Researcher: The target is the UpxY family transcription antiterminator from Odoribacter splanchnicus: MESVFSWYAVYTAARAEKKVKERLDQIGIENYLPLRTEYRVWSDRKKKVSVPLISGYIFVHIKEETFVPVLTTPGVVTFLKEKGKAVAIPAEQIERLRFVENQADEPLEISYEDIPAGTLVEVVRGKLGIFSKCP

The starting nanobody, numbered sequentially along its chain, is: QVKLEESGGGLVQAGRSLRLSCAASEHIFRKYNMGWFRQAPGKERESVAVIFVASGGPSYADSVKGRFTISRDNAKKTLYLQMNSLKPEDTAVYYCAAMDPLTGKATSWGQGTQVTVSS

This is the structural model for those sequences.
């Protein structure tokens, strides 16, 4: 049986998401860091900043052979796991997250522990449903 | 004897545009992630833009996001970097690279093309 590319969620050190993205790009490992625009208010103006849509996470599209290179990237803590194993995320859930990213104007949160393969999308939809439908 | 061949560098005024091209083999285009890297004098080589073979999606350095666009033409086996609104800080040697998606290492580099942005 040959390994296949799958998506995995990677937990990063606090505020390291963009640095991890840069480091993964540097070594050519496919990754997806969903972002949102946040406005931060200073006394007489707003500043526009781009921040992670899901704090503490970046997604990687890799085969199992590439787990070690990802784990040894500075700022990476671990893969999101279920029962001690990295959780492969179905590609359609990543595509739904890309759609959410294009529509989102508020932060999303994800549990840091034991998220089954189907749960990532449910957690994201729940937060968006609350914010999107009832501003 | 498959090589990465860059072209399109030169001297330009700040605010202007350049388009870099990188010719590669069909094998490279089908199996490798590709990207543009740059190295300014006295600095480490850094990724500028990468494009992933599996998704076709790009990733950009923050310093170039919104100004640069990476693209590829599979029929011509050519990778492009459209560089708009150039700044003096963009001055560097730009390299095309092919990167093995399994090992996390660049496996082929072009010779580099100089881009110089004057104020």

Modeller: Every structure and binding outcome here is a computational prediction, not a measurement.

Researcher: How does the variant with F52R in CDR2 and P101G in CDR3 fare against the starting design?

Modeller: It is predicted to fare far worse, so the start remains the baseline. Binder F52 lies against target I29 and E30, and binder P101 against target F5. The variant has no reliable pose. Arginine might seem suited to E30, but both replacements give up a nonpolar ring, which may matter more.

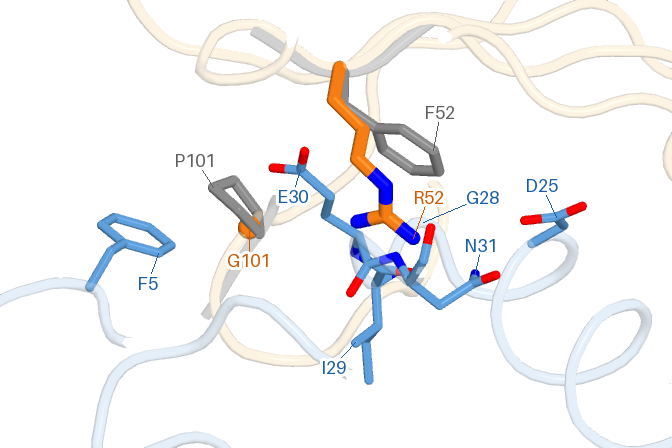
F52R and P101G laid onto the earlier pose near target F5, I29 and E30, with old side chains gray, new ones orange and target residues blue. The close-ups each come from a single predicted structure, whose polar contacts are dashed; some don't hold up in repeat predictions, and the text doesn't count them.

Researcher: Is S59Y with M99N a favourable change?

Modeller: No, it is predicted to be highly unfavourable, with no convincing placement. In CDR2, S59 hydrogen-bonds to target K21 and D25; in CDR3, M99 rests against target I27 and G28. Tyrosine may be too long for the serine's role, and asparagine too short and polar for the methionine's.

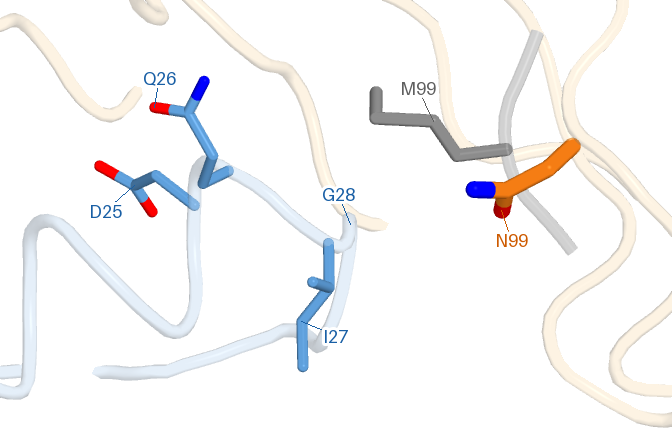
M99N laid onto the earlier pose beside target I27 and G28.

Researcher: Any binding penalty from F52I with G104P?

Modeller: Yes, a large predicted penalty, and the pose becomes uncertain. Isoleucine keeps position 52 hydrophobic but offers no flat ring to target I29 and E30. Binder G104 only grazes target I27 and I29, yet proline there could distort CDR3. Either replacement might be responsible.

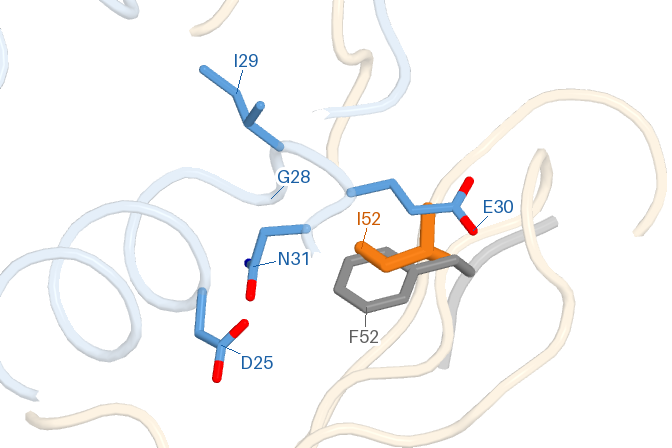
F52I laid onto the earlier pose near target I29 and E30.

Researcher: Does S59Y with L102F hurt binding?

Modeller: Yes, severely in the prediction, which finds no dependable pose. Binder L102 leans on target K63 and hydrogen-bonds through its backbone to target T66. A bulky ring could disturb that arrangement, but S59Y is present again, so phenylalanine cannot be singled out.

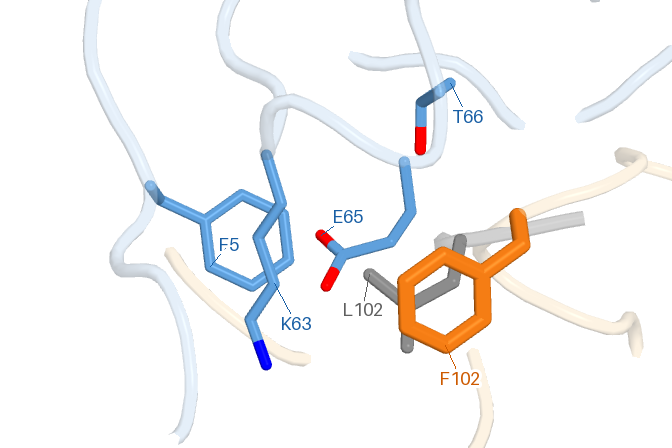
L102F near target K63 and T66.

Researcher: How does S55R with M99F compare with the baseline?

Modeller: It is predicted to fare much worse, without a trustworthy pose. S55 in CDR2 hydrogen-bonds to target E30. Arginine offers a complementary charge but may overshoot so close a partner, while rigid phenylalanine may fit target I27 and G28 less well than flexible methionine.

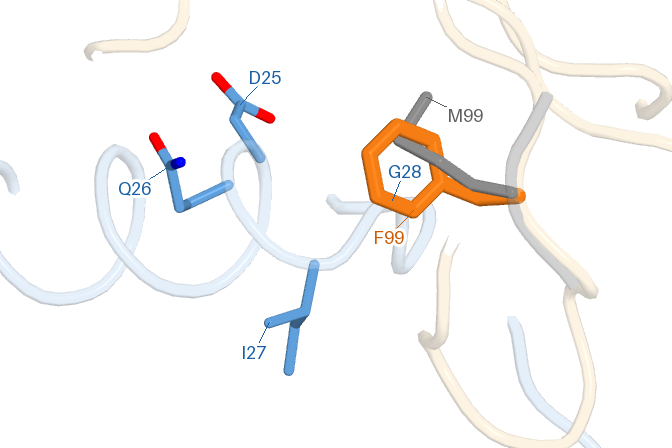
M99F beside target I27 and G28.

Researcher: Is A54S with S55T favourable?

Modeller: Yes, the prediction is favourable, and this becomes the baseline. A54 in CDR2 only brushes target E30 and H61, whereas S54 hydrogen-bonds to both and contacts target F5. T55 keeps the hydrogen bond to E30 and also nestles against it. Small hydroxyl side chains seem to suit this carboxylate, though the replacements share the credit.

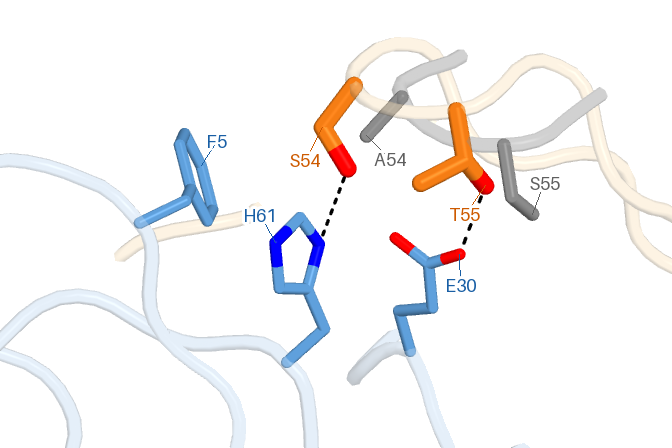
A54S and S55T near target F5, E30 and H61.

Researcher: Any penalty from G57S with L102V?

Modeller: None; it is a predicted bonus, and both are carried forward. G57 in CDR2 has no steady contact, and S57 just reaches target E30 and R98. Binder V102 keeps the backbone bond to target T66 but gives up leucine's contact with K63. These contacts do not clearly explain the gain.

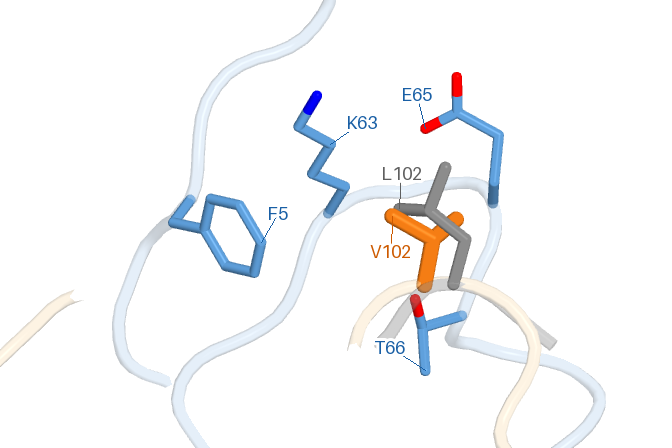
L102V near target K63, E65 and T66.

Researcher: Does combining K31T and N33S in CDR1 with P101L hurt binding?

Modeller: No, it is predicted to help, and this is the new baseline. Binder position 31 has no steady contact before or after. S33 keeps asparagine's hydrogen bond to the backbone of target G28 and also sits snugly against that residue. L101 extends proline's contact with target F5 to G28 and I29, and its backbone hydrogen-bonds to target T66. Leucine supplies nonpolar reach and a backbone NH that proline lacks, plausibly contributing to the gain.

Elsewhere, binder F52 gains contact with target D25 and G28, while framework R45 and S47 lose their backbone bonds to target Q26. In this baseline, binder S57 hydrogen-bonds to target E30 and binder V102 rests against target E65.

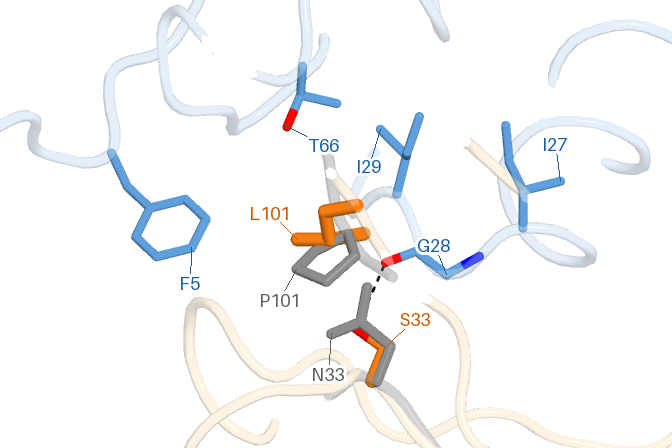
P101L and N33S near target F5, G28, I29 and T66, with the old binder laid onto the new pose.

Researcher: How does F52N with V53T fare?

Modeller: Far worse in the prediction, with no reliable placement. Binder F52 now spans target D25, G28, I29 and E30, a surface that small, polar asparagine is unlikely to cover. Neighbouring V53 only skims target F5, so losing the ring seems the likelier cause.

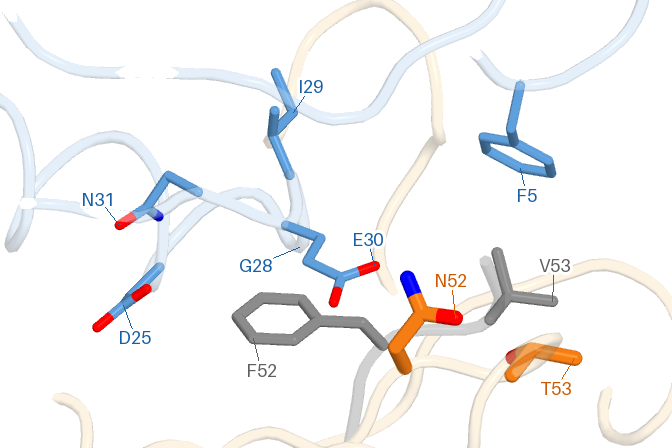
F52N and V53T laid onto the earlier pose near target F5, D25, G28, I29 and E30.

Researcher: Is the combination of V53T, S54T and L101P favourable?

Modeller: No, it is predicted to be unfavourable. Binder T53 loses valine's faint contact with target F5, while T54 keeps serine's contacts and adds a hydrogen bond to target H61. P101 only grazes target F5, G28, I29 and T66, and the backbone bond is gone. The binder gains hydrogen bonds to target K21 and a salt bridge to K18, but its F52, S57 and V102 lose contacts. The new polar links apparently cannot make up the difference.

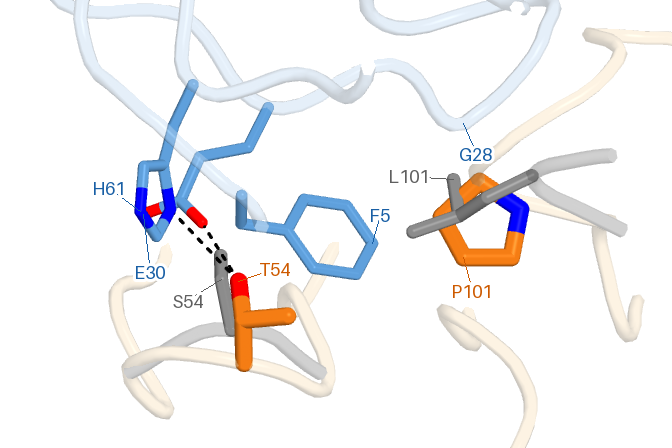
L101P and S54T near target F5, G28, E30 and H61, with the old binder laid onto the new pose.

Researcher: Any penalty from S33T, L101V and V102D together?

Modeller: Yes, a heavy predicted one. Binder T33 preserves serine's contacts with target G28. The shorter V101 retains only G28, losing F5, I29 and the bond to T66. D102 makes just glancing contact with target E65, T66 and P69, perhaps because E65 repels its negative charge. Binder F52 also loses target D25, and S57 its bond to E30.

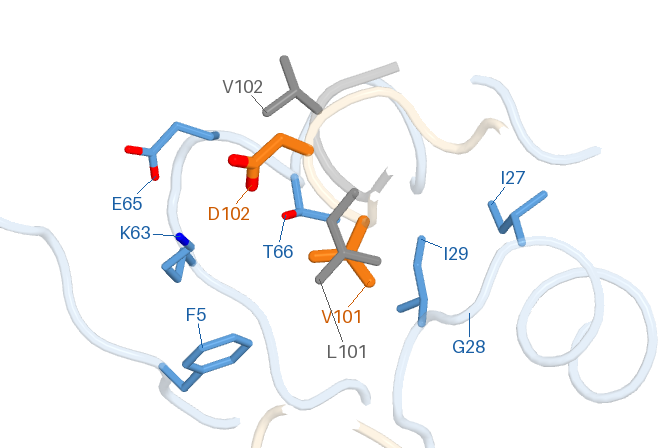
L101V and V102D near target F5, G28, I29, E65 and T66.

Researcher: Does S57T with L101A hurt binding?

Modeller: Yes, it is predicted to hurt. Binder T57 keeps a hydroxyl but trades the hydrogen bond to target E30 for a faint touch. Of leucine's partners, A101 holds only target I29. This again suggests that position 101 needs reach, although the lost bond at 57 may contribute.

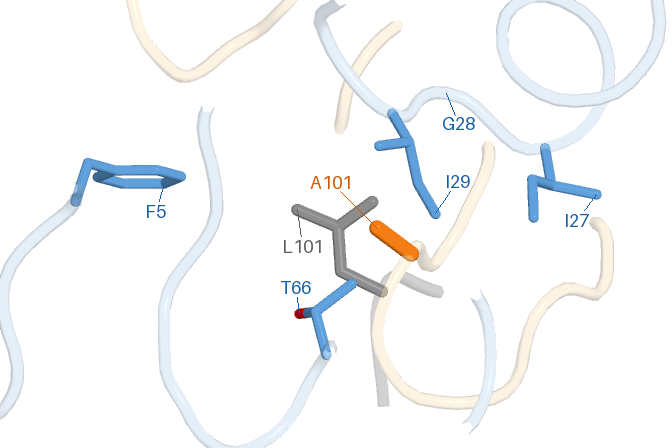
L101A near target F5, G28, I29 and T66.

Researcher: How does the variant with T55P, S59Y and L101D fare?

Modeller: It is predicted to fare far worse and finds no convincing pose. Proline removes the binder hydroxyl that bonds to target E30, tyrosine replaces the serine that bonds to target D25, and aspartate puts a charge by the nonpolar F5 and I29 of the target. Any of these could be costly.

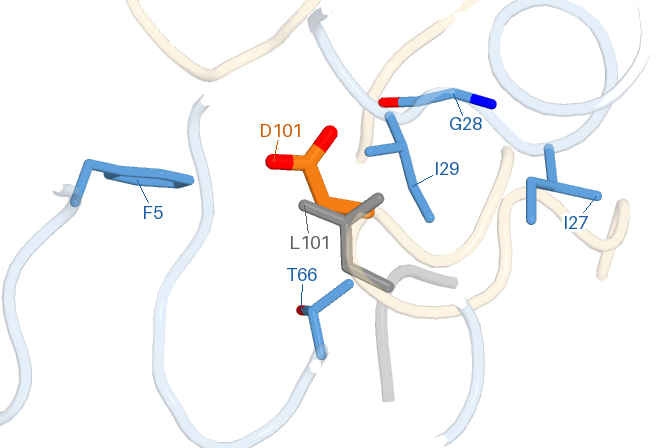
L101D laid onto the earlier pose near target F5, G28 and I29.

Researcher: Is F52K with T55N favourable?

Modeller: No, it is strongly unfavourable in the prediction, and the placement is uncertain. Lysine could in principle pair with target D25 or E30, but lacks the broad face of binder F52. Asparagine can donate hydrogen bonds, though perhaps not with the geometry T55 offers to E30.

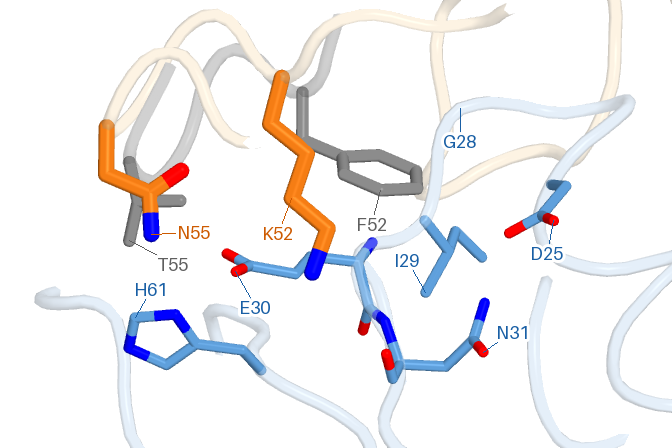
F52K and T55N laid onto the earlier pose near target D25, I29 and E30.

Researcher: Any penalty from S33G with S54T?

Modeller: Yes, a large predicted penalty, with no dependable pose. Glycine removes the binder side chain that meets target G28 and may loosen CDR1. T54 kept its contacts with target F5 and E30 in an earlier variant, which points tentatively to S33G, although that variant also fared worse.

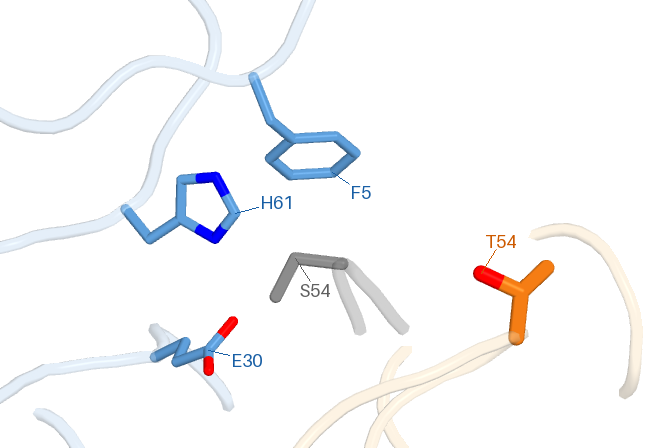
S54T laid onto the earlier pose near target F5, E30 and H61.

Researcher: Do F52Y, S54W and S57A together hurt binding?

Modeller: Yes, greatly in the prediction, and no credible pose emerges. The binder loses the hydroxyls at 54 and 57 that bond to target E30, and tryptophan may crowd target F5. Tyrosine keeps the ring at 52, so its effect is hard to judge in this company.

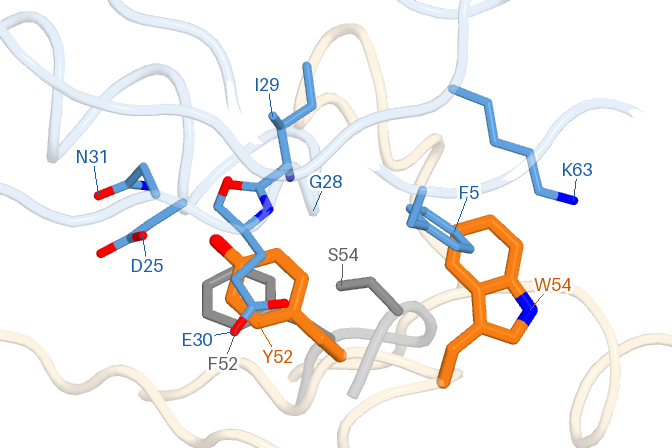
S54W and F52Y laid onto the earlier pose near target F5, I29 and E30.

Researcher: How does F52Y with S59G and G104L compare with the baseline?

Modeller: It is predicted to fare much worse, again without a reliable pose. Binder G59 has no side chain to bond with target D25, and leucine adds bulk where G104 only skims target I27 and P69. Tyrosine's extra hydroxyl may also fit poorly, but nothing isolates it.

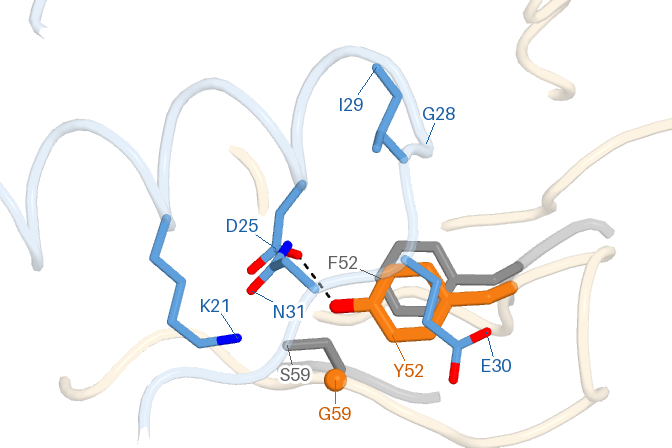
F52Y and S59G near target K21, D25, I29 and E30.

Researcher: Which design is best overall?

Modeller: The one carrying K31T, N33S, A54S, S55T, G57S, P101L and L102V. It is predicted to bind far better than the start, with a confidently modelled interface: QVKLEESGGGLVQAGRSLRLSCAASEHIFRTYSMGWFRQAPGKERESVAVIFVSTGSPSYADSVKGRFTISRDNAKKTLYLQMNSLKPEDTAVYYCAAMDLVTGKATSWGQGTQVTVSS

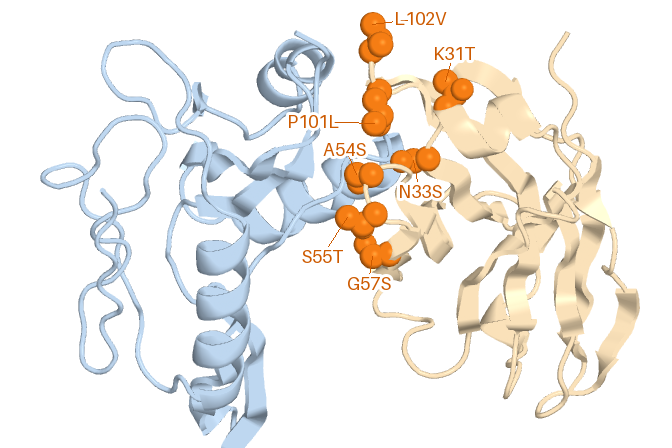
The whole final complex, with the target pale blue, the binder pale orange and side chains that differ from the start as orange spheres.

Researcher: What does this target want from a binder?

Modeller: The predictions favour nonpolar cover over the target's stretch from D25 to E30 and nearby F5. That means phenylalanine at binder position 52, methionine at 99 and leucine at 101, whose backbone also bonds to target T66. Framework F37 and S47 meet target Q26, V50 meets D25, and compact, uncharged V102 meets E65.

Around that patch they favour small hydroxyl side chains: binder S54, T55 and S57 for target E30, S59 for target D25, and S33 for the backbone of target G28.

They disfavour variants that replace F52, shorten or charge position 101, put an acid beside target E65, swap the small hydroxyls for bulky or positive side chains, or fill the space at binder G104. Because every variant combines replacements, these single-position preferences remain inferences.